Designing a minibinder for the Thoeris ThsB TIR-like domain

The surface this binder covers combines a helix bearing charged and greasy side chains, hydrophobic strands, and loops rich in aromatic residues. It belongs to the Thoeris protein ThsB TIR-like domain-containing protein from Pseudomonadota.

The target sequence: MSLHQVHVFISHSWTYSGHYKTISSWIFDNNWRFGQAVVDFRNYSVPETNPILDAPNDKMLKEAIHRQIARSHVIVIPTGMYTHYSKWIGKEIDGSVQFGKPILAVNLRGAQRTASVVGRAASDFVAWNSSSVVTGIWNLYNQ

The starting binder, a 72-residue helical design: DRELVFRSLRREFPNDPVFAASIYSLYLILGDRILADIIEGVVEDPGDSPEAREMRRKARKVRRILKRLRAQ

Structure prediction before any mutation:
Amino acid sequence: MSLHQVHVFISHSWTYSGHYKTISSWIFDNNWRFGQAVVDFRNYSVPETNPILDAPNDKMLKEAIHRQIARSHVIVIPTGMYTHYSKWIGKEIDGSVQFGKPILAVNLRGAQRTASVVGRAASDFVAWNSSSVVTGIWNLYNQ
Amino acid sequence: DRELVFRSLRREFPNDPVFAASIYSLYLILGDRILADIIEGVVEDPGDSPEAREMRRKARKVRRILKRLRAQ
């Protein structure tokens, strides 16, 4: 048996708050095991994390955002509303992608047929369900 | 460059620091080109719920910010 703490940053600014709550509950409100590994996922996300909500001014808010991303192991982006995923393939990411964190793209509910679009920023794409999301996070953490 | 993005978002969304922070985090993670594509997708979303309309309204504001910054 091994114990792992995995820091997860969920971005949700363009999705409905219900999507964030659902993904968050899948990851953080359950006890997860993968073989002998017991995994404690910790929420480092913008909308619901203490360092972001408690920032007393804009400078400290910006610094808190940088700190949360830097301390995260895996970034989760819900992506099912985007019609142009194919445009990500082959595009150079502007030099602002600086953290080197693996990105898990989660296809939103109902995006069943054409959801797997590979972009330079996304490391993997998973379907809208708890097992796929959490396993995807664990797999990216272990890369 | 990043400072100008963050200040523009905070100026446009003074009463919604969480939304501004969320967009800024995407800018940091994905860069402005992929973020612009995502924002266009939200603007073009056919949903008609109150939440969808509000999100489109916010996305249009972000689009204007990104366009202004690219023109500089």

All structures and changes in binding described here are computed, with nothing measured at the bench. Each candidate is built from, and compared with, the best design so far, called the template. Edited residues always belong to the binder.

1. What happens with arginine in place of Val18, alanine in place of Ser22, glutamate in place of Asp32 and methionine in place of Ile38? The set is predicted to be neutral, and the template stays. Arg18 and Ala22 both engage target His12, while residue 38 trades target Tyr82 for Trp14. Binder Arg2 loses its hydrogen bond to target Gln98, so gains and losses may cancel.

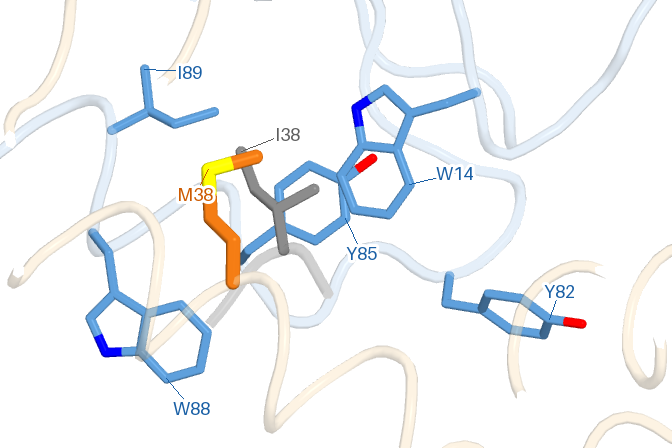
Methionine (orange) in place of Ile38 (gray), with target Trp14, Tyr82 and Trp88 (blue). These views use one predicted model apiece and draw its polar contacts as dashes; the description keeps to bonds found in a majority of the models.

2. How about histidine in place of Leu28, methionine in place of Ile34, phenylalanine in place of Val42 and tryptophan in place of Glu51? This candidate is predicted to bind worse. Residue 34 leaves target Ile93 for Val117 and Ala121. His28 keeps leucine's neighbours, but its polar ring may suit target Ile69 and Phe99 less well.

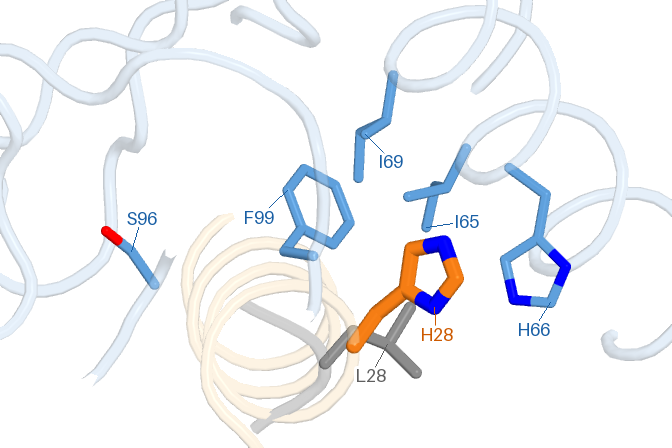
Histidine in place of Leu28, with target His66, Ile69 and Phe99.

3. What follows from lysine in place of Arg10, phenylalanine in place of Tyr27, glycine in place of Ile34 and methionine in place of Ile38? Together they are predicted to be deleterious. Lys10 preserves the salt bridge to target Asp58, but hydrophobic contacts with target Ile65, Ile77 and Ile93 disappear, a plausible cost.

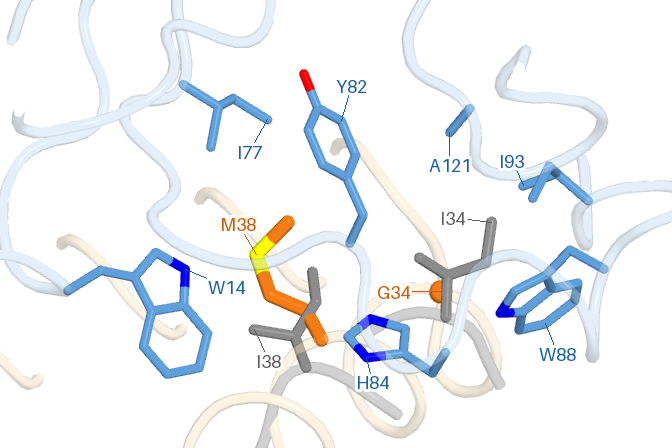
Methionine in place of Ile38 and glycine in place of Ile34, with target Trp14, Trp88 and Ile93.

4. What of tyrosine in place of Phe6, glutamate in place of Ser22 and glutamate in place of Asp37? The combination is predicted to be severely damaging. Tyr6 keeps the old ring's partners, Glu22 brings a charge against target His12 and Ser13, and Glu37 exchanges a salt bridge with target Lys91 for contact with Trp88. This candidate cannot separate their effects.

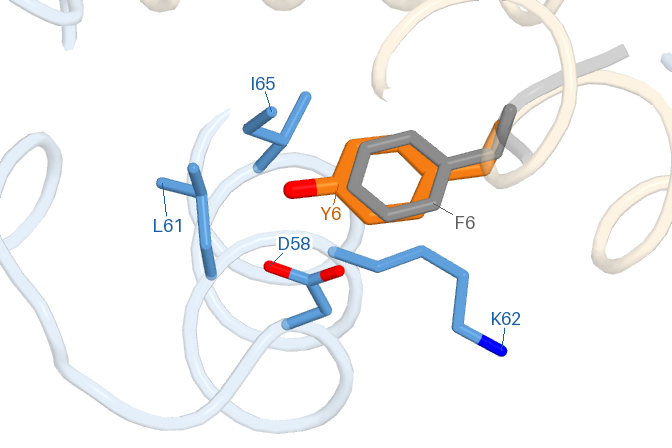
Tyrosine in place of Phe6, with target Asp58, Leu61 and Lys62.

5. How does the binder fare with leucine in place of Arg10, tyrosine in place of Phe19 and leucine in place of Ile38? It is predicted to bind better and becomes the template. Leu10 still touches target Asp58, without the salt bridge. Residue 19, previously unengaged, meets target Ser13 and Trp14, and Leu38 reaches that tryptophan while retaining target Tyr82. Covering the large indole ring may outweigh the lost charge pair.

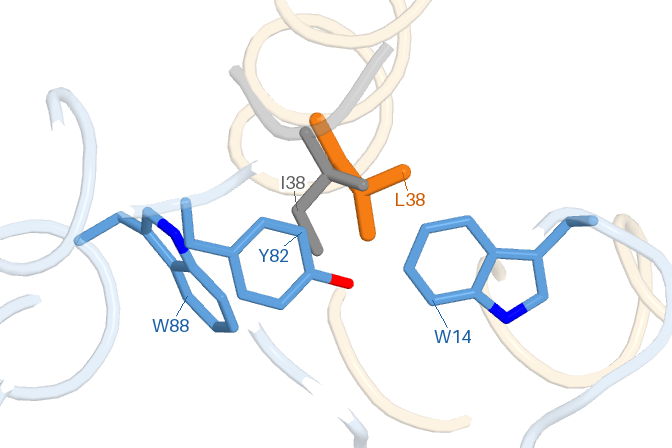
Leucine in place of Ile38, with target Trp14, Tyr82 and Trp88.

6. What does tyrosine in place of Phe6 do alone? The edit is predicted to be beneficial and is carried forward. The ring leaves target Leu61 but stays against Asp58 and Lys62, now hydrogen bonding to their backbone, which probably helps anchor the binder's first helix. Binder Pro17 and Val18 also settle against target Ile52.

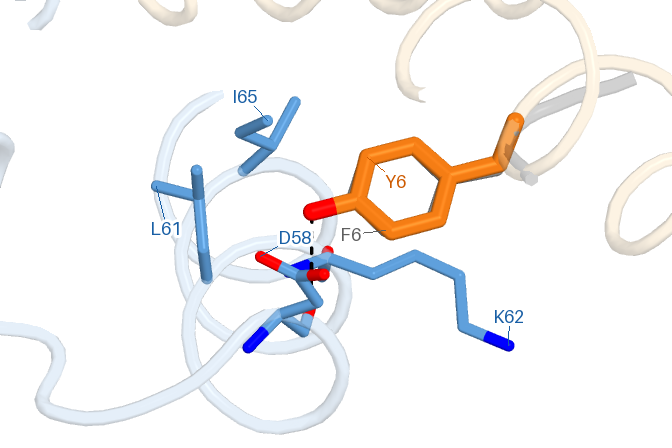
Tyrosine in place of Phe6, with target Asp58, Leu61, Lys62 and Ile65.

7. What comes of alanine in place of both Arg2 and Pro17, with lysine in place of Ile29? This is predicted to be highly deleterious, and the binder cannot be placed reliably. Arg2 and Pro17 ordinarily touch target His66 and Ile52, while Ile29 nestles among target Phe9, Ile69, Ile75 and Ile103. Burying a charge in that pocket is a likely problem.

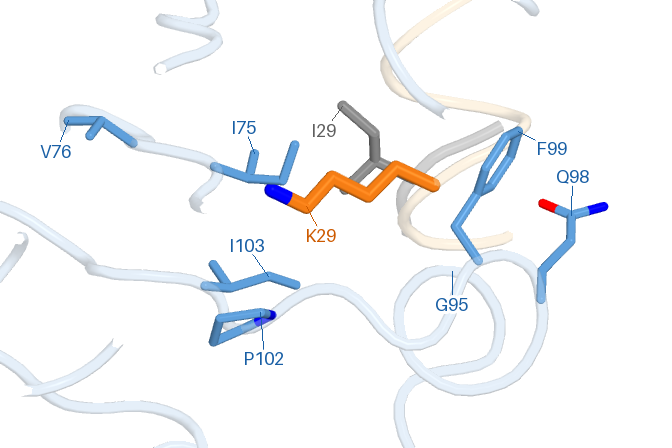
Lysine in place of Ile29, overlaid on the template's pose, with target Ile75, Phe99 and Ile103.

8. How about alanine in place of Val18, asparagine in place of Tyr27, leucine in place of Ile29 and glutamine in place of Leu38? The candidate is predicted to bind far worse. Residue 18 loses target Ile52, residue 29 loses target Ile103, and polar Gln38 leaves target Trp14 and only grazes Trp88. Hydrophobic packing seems to loosen across the interface.

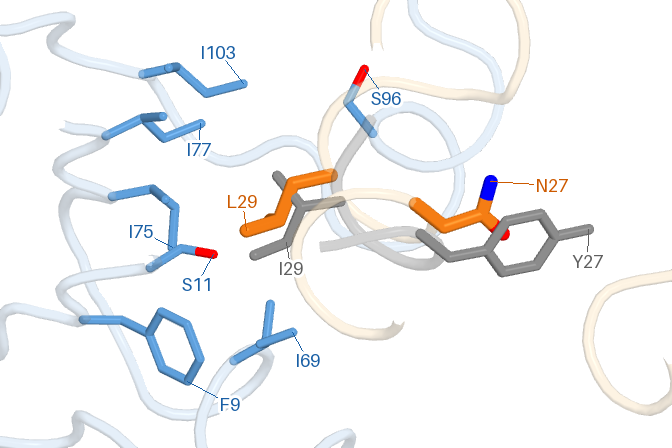
Leucine in place of Ile29 and asparagine in place of Tyr27, with target Phe9, Ile69, Ile75 and Ile103.

9. What if the only edit is glutamate in place of Ser22? It is predicted to be very damaging. Serine's hydrogen bond to target Ser13 gives way to bonds with Ser11 and the His12 backbone, but the binder loses its hold on target Ile52 and its bond to the Lys62 backbone. The longer, charged side chain may disturb the surrounding fit.

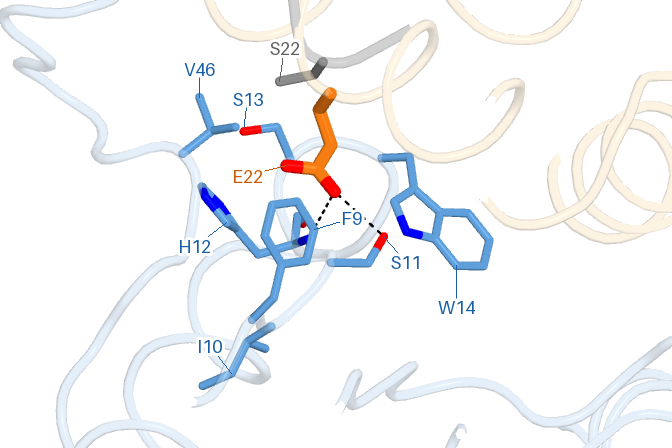
Glutamate in place of Ser22, with target Ser11, His12 and Ser13.

10. What results from histidine in place of Ile29, arginine in place of Leu30 and valine in place of Met55? Binding is predicted to be much worse, with no dependable arrangement of the complex. In the template, residues 29 and 30 cover hydrophobic strands, including target Ile75 and Ile77, where polar replacements probably fit poorly.

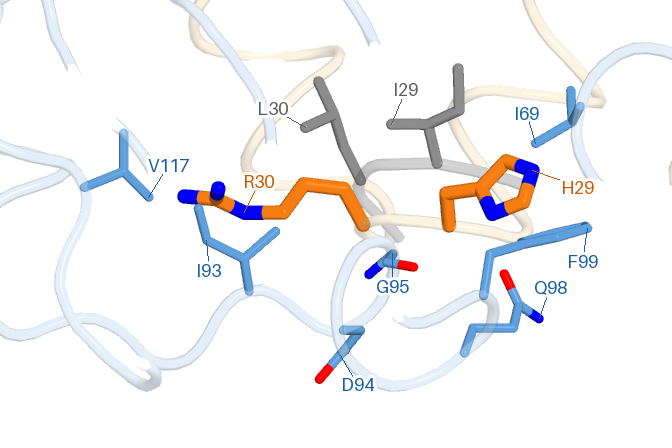
Histidine in place of Ile29 and arginine in place of Leu30, overlaid on the template's pose, with target Ile69, Ile93 and Phe99.

11. What about isoleucine in place of Leu38? This is predicted to be strongly deleterious. Both isomers touch target Trp14 and Trp88, so local contacts offer no explanation. Farther away, binder Pro17 and Val18 release the target loop carrying Glu48 and Ile52.

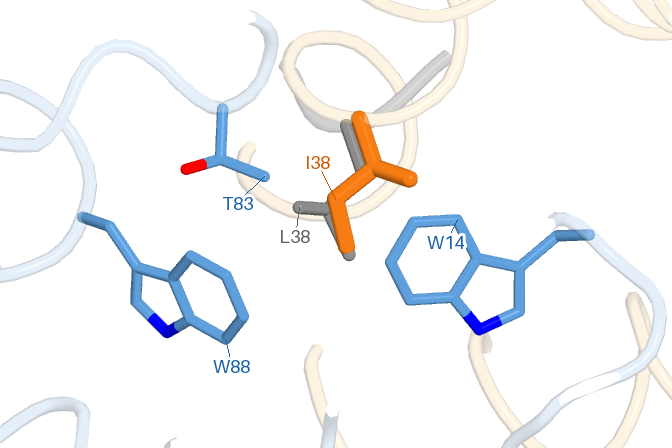
Isoleucine in place of Leu38, with target Trp14, Thr83 and Trp88.

12. And phenylalanine in place of Tyr27? The candidate is predicted to bind far worse. Neither ring touches the target steadily, and only binder Val18's contact with target Ile52 is lost, leaving the size of the effect unexplained.

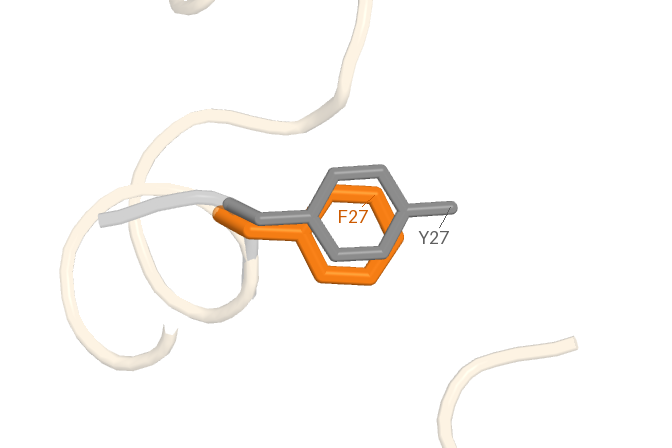
Phenylalanine in place of Tyr27, with no target residue near enough to draw.

13. What happens with phenylalanine in place of both Tyr19 and Ser22, plus alanine in place of Ser49? The set is predicted to be severely damaging and yields no trustworthy complex. Phe22 cannot make serine's hydrogen bond to target Ser13 and may crowd that loop, though the other edits could contribute.

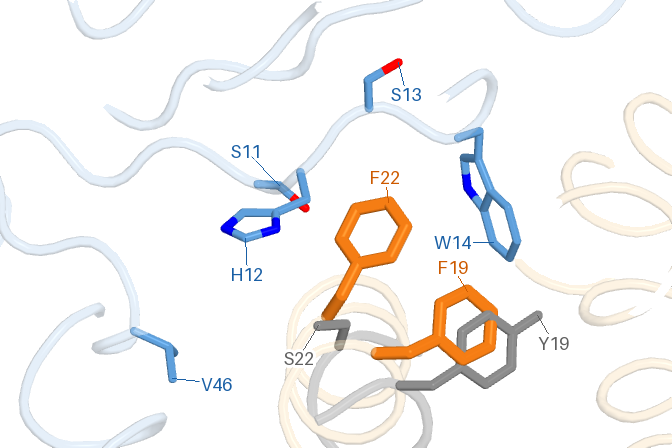
Phenylalanine in place of Ser22 and Tyr19, with target His12, Ser13 and Trp14.

14. How do phenylalanine in place of Leu30, alanine in place of Val42 and leucine in place of Met55 fare? They are predicted to be highly deleterious. Phe30 extends from target Ile77 to Ile103 and Ala121, and Leu55 keeps methionine's partners, but Ala42 loses target Trp14 and Tyr82. Uncovering those rings may cost more than the new contacts return.

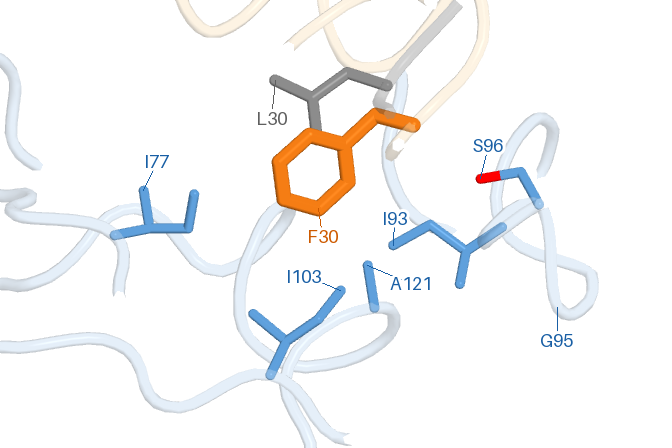
Phenylalanine in place of Leu30, with target Ile77, Ile103 and Ala121.

15. What of glycine in place of Ile34, glutamate in place of Asp37, isoleucine in place of Leu38 and leucine in place of Met55? The combination is predicted to be advantageous and becomes the template. Residue 37 gives up its salt bridge with target Lys91 and hydrogen bonds to Ser116 and the Val117 backbone. Residues 34 and 38 leave target Trp88, with Ile38 now against target Trp14 and Val118, while Leu55 holds the same neighbours. Each edit has appeared in a losing candidate, which suggests that their value depends on context.

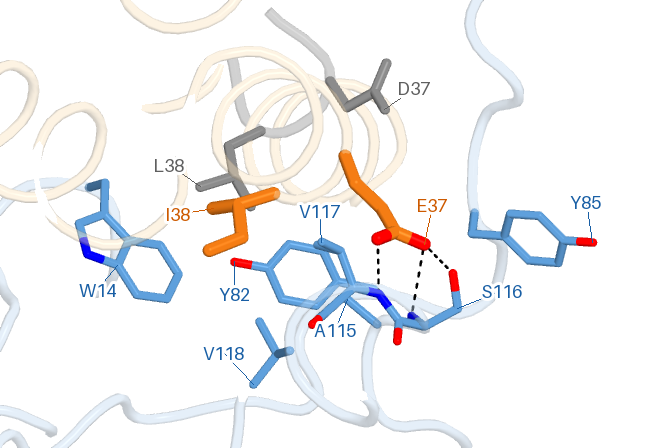
Glutamate in place of Asp37 and isoleucine in place of Leu38, with target Trp14, Ser116, Val117 and Val118.

16. What follows from methionine in place of Tyr6, threonine in place of Tyr19, histidine in place of Ser22 and phenylalanine in place of Ser25? This candidate is predicted to bind much worse, and its placement is uncertain. Methionine lacks tyrosine's hydrogen-bonding hydroxyl, and rings replacing the serines may crowd target Ser13 and Phe9.

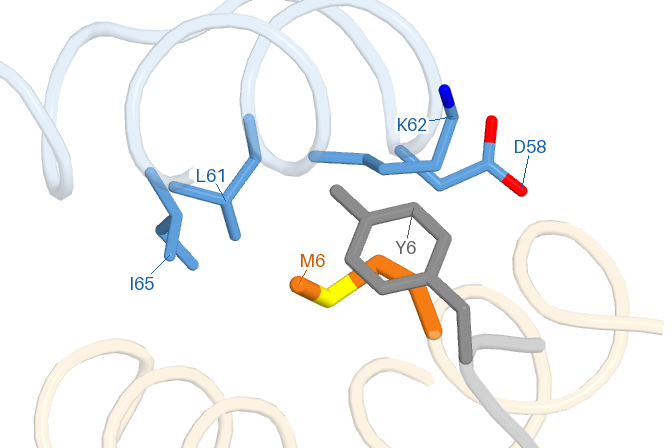
Methionine in place of Tyr6, with target Asp58, Leu61 and Lys62.

17. How about phenylalanine in place of Ala21, alanine in place of Leu30 and lysine in place of Arg70? These edits are predicted to be very damaging. Phe21 reaches beyond target Ile65 to Leu53 and Leu61, but the binder shifts. Residue 30 loses target Ile77 and residue 70 loses target Trp88 and Ile89, perhaps outweighing that gain.

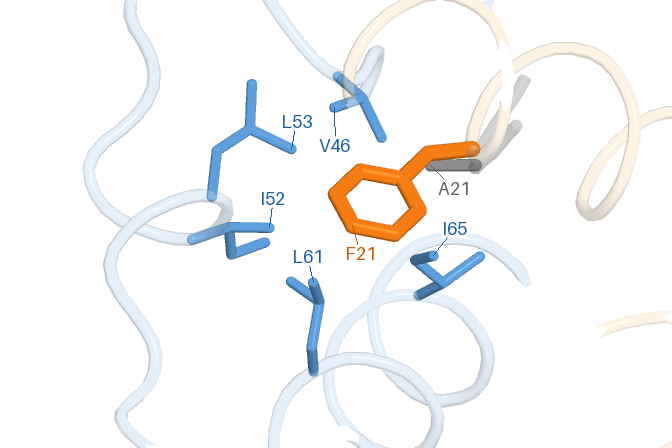
Phenylalanine in place of Ala21, with target Leu53, Leu61 and Ile65.

The best design is candidate 15, which has a confidently modelled interface and is predicted to bind far better than the start. It carries Tyr6, Leu10, Tyr19, Gly34, Glu37 and Leu55, with position 38 back at isoleucine.

Its sequence: DRELVYRSLLREFPNDPVYAASIYSLYLILGDRGLAEIIEGVVEDPGDSPEARELRRKARKVRRILKRLRAQ

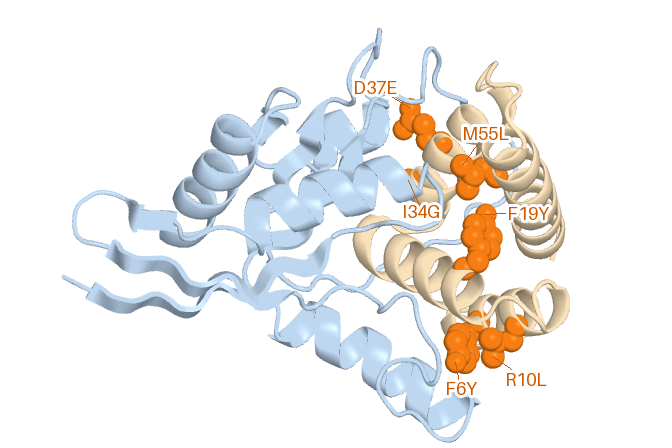
The final complex, with the target pale blue, the binder pale orange and side chains that differ from the start as orange spheres.

The predictions favor a hydrophobic centre, with binder Leu28, Ile29 and Leu30 covering target Phe9, Ile69, Ile75, Ile77 and Phe99, and binder Leu26, Ile38 and Leu55 surrounding target Trp14. Around it they favor hydrogen bonds to the target backbone: from tyrosine at binder position 6, the only gain traced to a single edit, and from glutamate at 37 alongside its companion edits. They also favor keeping the binder's tyrosines at 19 and 27, serine at 22 and, less certainly, small residues at 21 and 25. They argue against polar or charged side chains in the hydrophobic centre, bulk at 22, and trimming 30 or 42 to alanine, although most of that evidence comes from combined edits.